Researcher: The target is acyloxyacyl hydrolase from Pseudomonadota.

Target sequence: MPVIGMPRHSVVLALSAIVLASLLDPPPSAADNLELQSLGLRARVSEKTLLGDEAPEDFNEYDLSANVALPWEHYATSGWGMGTRLMASAGVLRGAGENALVVSVIPEVTLGSQDGRLLMDLGVGGALFSRHRFGTQDFGGPFQFALTLGIGGPLYRQLGLGYRFLHYSDAGVNGSDTTGADFHMIEFRYRY

Starting minibinder: MEELIKEYVDAAIRVMILMKRQDDDDDDDDDDDEELAKELAKAYAKLFKLQFKIPEELAKEFN

Here is the predicted structure of the unmutated complex.
Amino acid sequence: MPVIGMPRHSVVLALSAIVLASLLDPPPSAADNLELQSLGLRARVSEKTLLGDEAPEDFNEYDLSANVALPWEHYATSGWGMGTRLMASAGVLRGAGENALVVSVIPEVTLGSQDGRLLMDLGVGGALFSRHRFGTQDFGGPFQFALTLGIGGPLYRQLGLGYRFLHYSDAGVNGSDTTGADFHMIEFRYRY
Amino acid sequence: MEELIKEYVDAAIRVMILMKRQDDDDDDDDDDDEELAKELAKAYAKLFKLQFKIPEELAKEFN
């Protein structure tokens, strides 16, 4: 199985994810009812990344996610079924030469194998930006709705690889002239 | 449960379609932009509602 090459920013994010995960690892007693399922490292993939230069007007995001199992689930004897989880993320959104910190919390519904190796997910939640204007584009405010859809599978042992769609939008709350952003992302996942 | 999941996925698809229309809109009419924003907000509200219904139904059916 070929390993997908990682750009330099992804290496920095991976190292940062290891350090951050070590600092965020909760005490066992506090986490007994809230089970950490996985951590993710995500980066936008564009057609220009594969074929040439990136367009300077586009938005980019690099982030780290943590996925916490919620108690509502059902798996058939086949091992396939449904679950629920909460995805928390933190990362950097870049546009027009400017950076913003983005944090998000997205409740999700999952469909996949009970062991978590094959997974599809869909969720809608919220995000907070440290800034909402990037050049001439304005998201309208620091709070954004977030919609995400993902699909992923096993790569090696606890490591997984997947695709993630991520959308930010104020859903018209701050008027009709605000922008949104769509991301097609590659997602590396570590499953606990 | 199957019909609820279908409604949830359909609602997510509708949000994605409306987002695509918003990105592709090069019409100068501000009234069309406001109607699209209202439709998008309504679609998000429905999606949130359905998302919270799924845990409730899982708890009912498999408790």

All structures and outcomes here are computed predictions, untested by experiment.

What does Y8I+A41I do? Binder Y8, in helix 1, rests on target V109 and L122 and hydrogen-bonds to the L122 backbone; A41, in helix 2, grazes target A171.

Modeller: Predicted binding is greatly reduced, with no reliable bound arrangement. Isoleucine cannot supply tyrosine's hydrogen bond and may crowd position 41, but the effects cannot be separated. The starting design remains the parent.

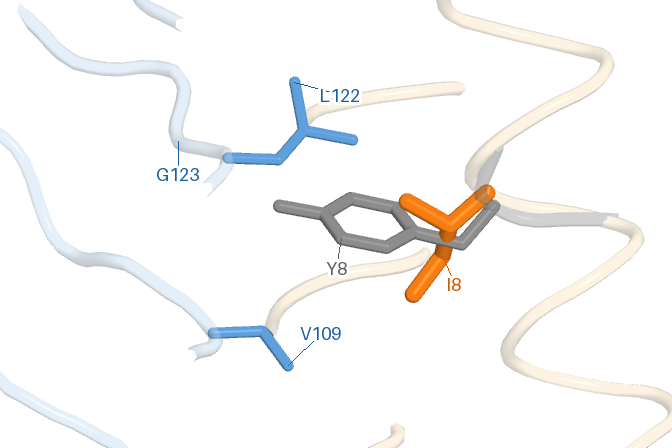
Y8I overlaid on the parent's pose near target V109 and L122, with the old side chain gray, the new orange and target residues blue. Throughout, dashed lines are the polar contacts of just the one model drawn; the description keeps to bonds found in a majority of the models.

Researcher: And D23A+F48L+Q51W? In helix 1, D23 lies near the like-charged target D182. In helix 2, F48 touches target V124, G125 and F145, while Q51 hydrogen-bonds to the target backbone at P107 and V124.

Modeller: This is expected to be a much weaker binder. Its placement is too uncertain for contacts to explain why.

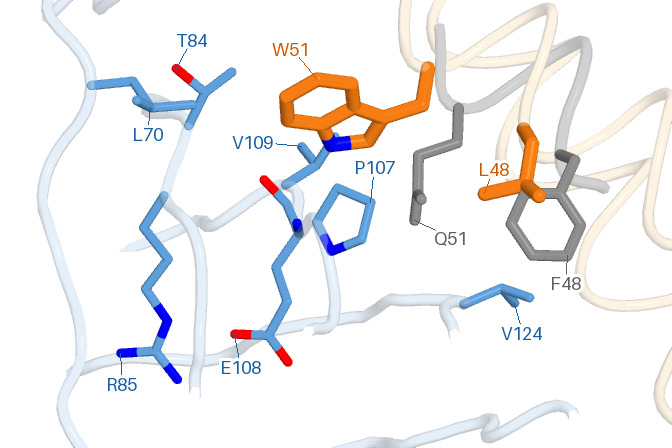
Q51W and F48L with target L70, T84, P107 and V124.

Researcher: What about A41I+Y44F+P55A, all in helix 2? A41 grazes target A171, Y44 covers target V124, F145 and A171, and P55 meets target W72.

Modeller: A large predicted loss, with no dependable pose. A41I recurs, so crowding there is plausible but unproven.

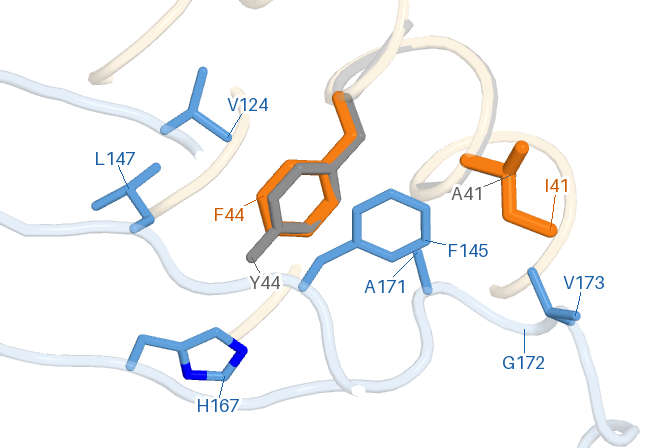
Y44F and A41I overlaid on the parent's pose near target V124, F145 and A171.

Researcher: Y8W+L58Y alters the binder residues lying against target V109 and L122, and against W72, respectively. How does it fare?

Modeller: Predicted binding is sharply reduced, and the complex is poorly defined. Either larger side chain might fit badly.

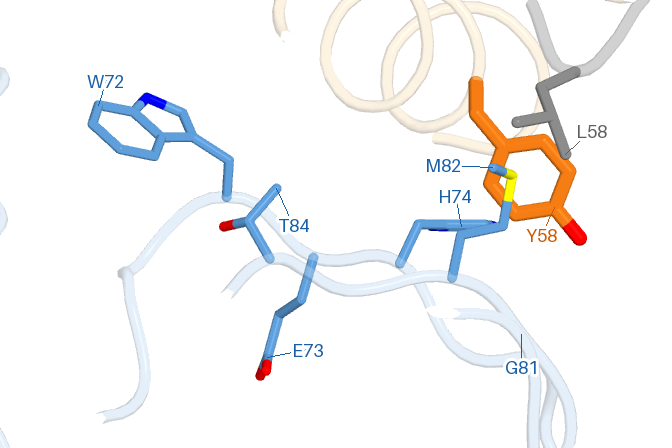
L58Y with target W72, H74 and M82.

Researcher: And I5M+L47K? I5, in helix 1, touches target M82; L47, in helix 2, touches target V124.

Modeller: A far weaker binder is expected, without a trustworthy pose. Lysine's charge may suit that nonpolar surface poorly, though I5M could contribute.

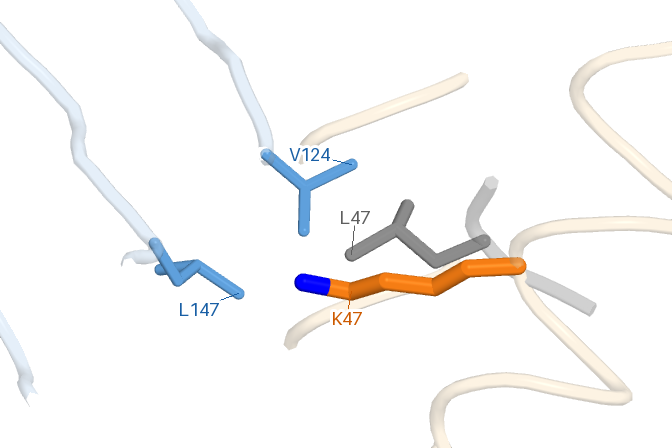
L47K overlaid on the parent's pose near target V124 and L147.

Researcher: What of L47A+Q51W+L58M? L47 meets target V124, Q51 bonds to the target backbone, and L58 leans on target W72.

Modeller: The predicted loss is large. No credible pose emerges, leaving the cause open.

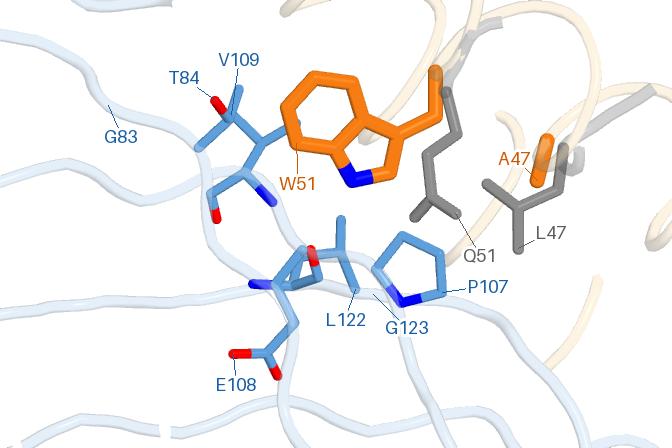
Q51W and L47A overlaid on the parent's pose near target T84, P107 and L122.

Researcher: How about M19E+A45F+Q51W? M19, in helix 1, touches target F165 and H167. A45, in helix 2, has no steady partner, and Q51 bonds to target P107 and V124.

Modeller: Predicted binding is improved, making this the parent. The binder shifts: E19 hydrogen-bonds to target H167 and S169, and F45 meets target F145. W51 nestles among target L70, T84, P107 and E108, bonding to the E108 backbone. Polar pairing and added aromatic packing probably outweigh V15 leaving target L147. Q51W also appears in designs that fare badly, so its value may depend on the accompanying edits.

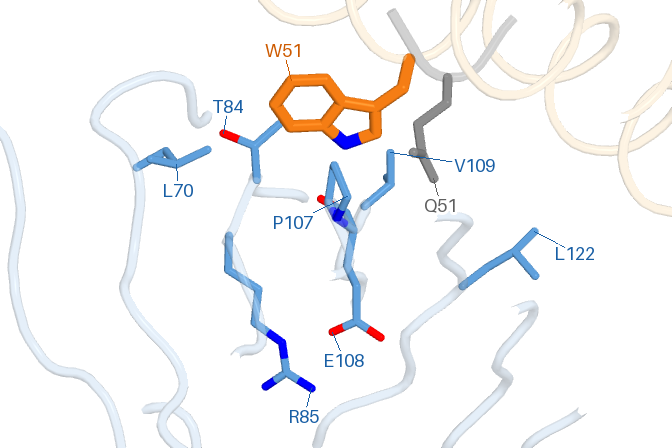
Q51W with target L70, T84, P107 and E108.

Researcher: And L47A+F48Q+L58M? L47 touches target V124, F48 now covers target P107 and V124, and L58 meets target W72, E73 and M82.

Modeller: This design is expected to be a weaker binder. A47 still reaches V124, Q48 trades packing for a bond to its backbone, and M58 lies against target L70, P71 and W72. Binder Y8 also loses target L122. Thinner nonpolar cover around V124 may be responsible.

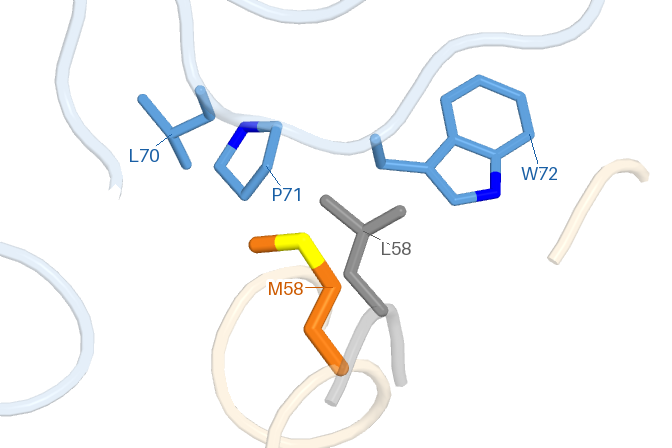
L58M near target L70, P71 and W72, with the parent overlaid on the new pose.

Researcher: What does A41E+Y44Q+F62L give? A41 brushes target A171 and V173, Y44 covers target V124, F145 and A171, and F62, late in helix 2, meets target H74.

Modeller: A large predicted loss, with no reliable placement. Removing aromatic rings and putting charge beside nonpolar residues could both hurt.

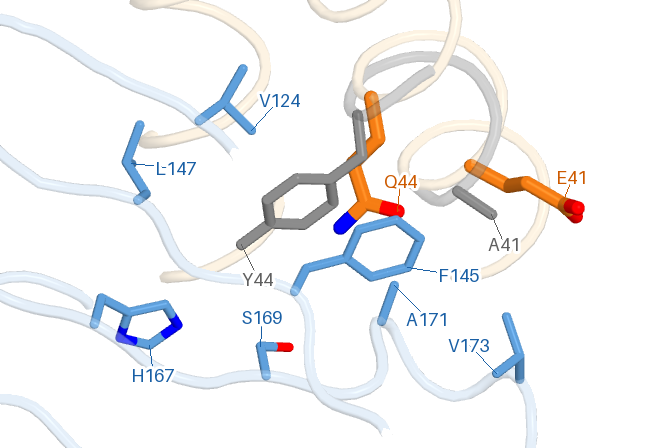
Y44Q and A41E overlaid on the parent's pose near target F145, A171 and V173.

Researcher: And D23A+N63G? D23 now touches target loop residue G52; N63, at the binder's tail, has no lasting contact.

Modeller: There is a predicted gain, and this becomes the parent. A23 only skims target L51 and D53, while G63 stays free. Removing negative charge near D53 may help, but neither edit is isolated.

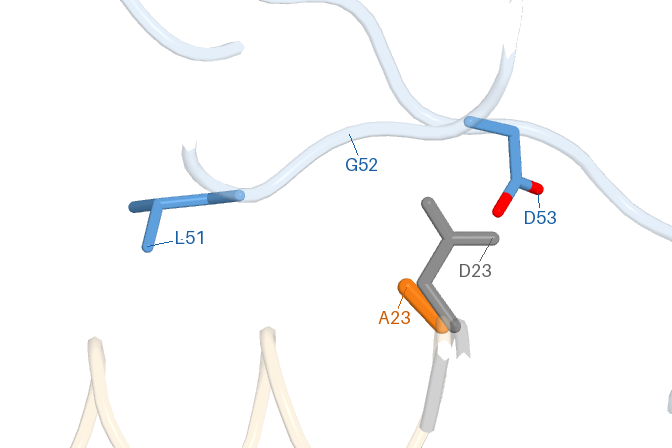
D23A with target L51, G52 and D53.

Researcher: What about Q22R+P55N+L58M? Q22, in helix 1, hydrogen-bonds to the target A171 backbone. P55 touches target W72, and L58 touches target W72, E73 and M82.

Modeller: Predicted binding is essentially unchanged, so the parent stays. R22 hydrogen-bonds to target S169 and T178, N55 bonds to target T84, and M58 meets target W72, M82 and G83. Extra hydrogen bonds need not bring a net benefit.

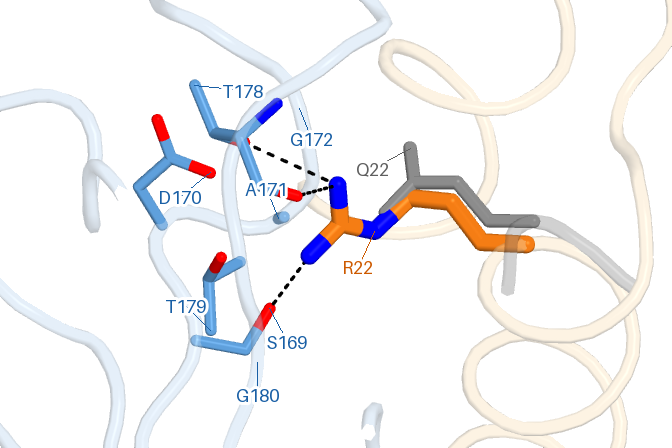
Q22R with target S169, A171, G172 and T178.

Researcher: And Q22R+L58M alone, where Q22 again starts on target A171 and L58 on the target W72 patch?

Modeller: This is expected to be a stronger binder and becomes the parent. R22 bonds to target S169 and T178 and lies along A171 and G172, while M58 adds target H74. Longer reach may help both. The previous design differs only by P55N, so that edit apparently cancels the gain, perhaps because burying a polar amide is costly.

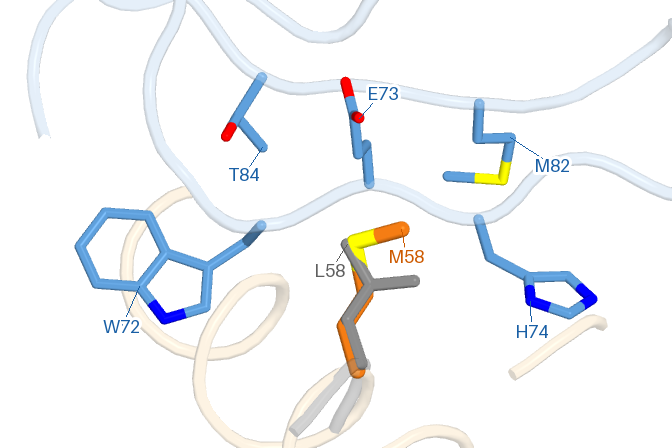
L58M with target W72, E73, H74 and M82.

Researcher: How does Y44F+W51Y fare? Y44 covers target V124, F145 and A171; W51 sits among target L70, T84, P107 and E108.

Modeller: Predicted binding is reduced. F44 keeps the same partners, and Y51 retains the E108 backbone bond and gains target V109 but loses L70 and T84. The smaller ring may fill this site less well, though the missing hydroxyl at 44 could matter.

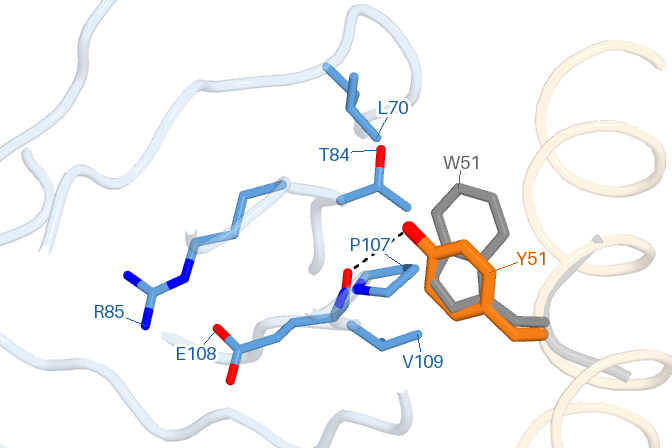
W51Y near target L70, T84, E108 and V109, with the parent overlaid on the new pose.

Researcher: And W51V+M58Q? W51 occupies that same site, and M58 spans target W72, E73, H74 and M82.

Modeller: That gives a predicted loss. V51 touches target P107, E108 and V124 without the backbone bond, and Q58 keeps only W72, hydrogen-bonding to it. Diminished packing is the likely cost.

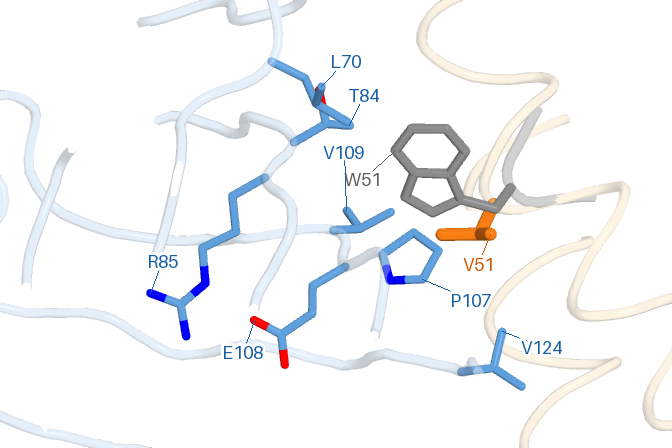
W51V with target L70, T84, P107, E108 and V124.

Researcher: What about K20A+L40F? K20, in helix 1, brushes target L50 and L51; L40, in helix 2, rests on target A171.

Modeller: Predicted binding is greatly reduced. A20 still grazes L51 and F40 still meets A171, which explains little. However, R22 loses its packing against target A171 and G172, and F45 leaves target F145, so the bulkier ring may disturb its neighbours.

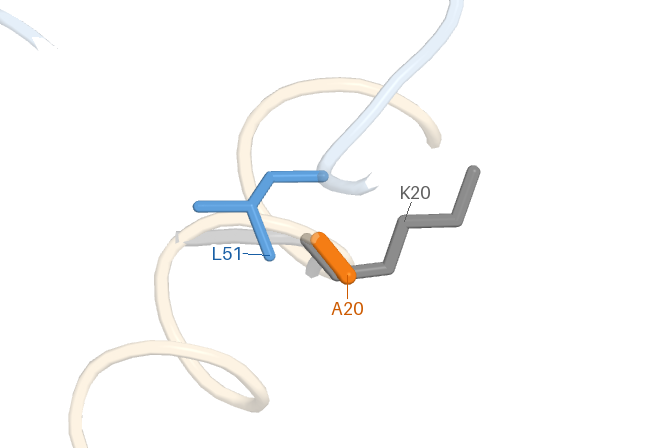
K20A near target L51, with the parent overlaid on the new pose.

Researcher: Which design is best overall?

Modeller: The one carrying M19E+Q22R+D23A+A45F+Q51W+L58M+N63G, expected to be a far stronger binder than the start.

Its sequence: MEELIKEYVDAAIRVMILEKRRADDDDDDDDDDEELAKELAKAYFKLFKLWFKIPEEMAKEFG

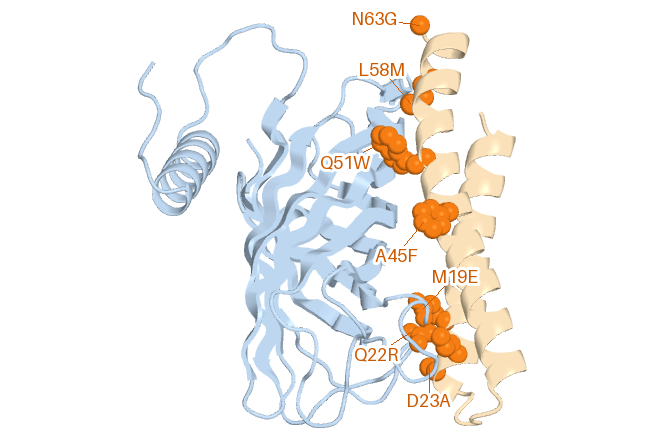
The final complex, with the target pale blue, the binder pale orange and side chains differing from the start as orange spheres.

Researcher: What does this target want from a binder?

Modeller: The predictions favor large nonpolar and aromatic side chains across the target's strands: binder Y8 on V109 and L122, binder Y44, F45, L47 and F48 around V124 and F145, and tryptophan at 51 reaching T84 and the E108 backbone. Binder P55, M58 and F62 cover the target's W72 and H74 patch.

On helix 1, they favor glutamate at 19 and arginine at 22, hydrogen-bonding around target H167, S169 and T178, with a small neutral residue at 23.

They disfavor asparagine at 55. Less certainly, since these edits come in combinations, they argue against bulk at 40, bulk or charge at 41, replacing Y8 or Y44, and smaller or more polar residues at 47, 48 and 51.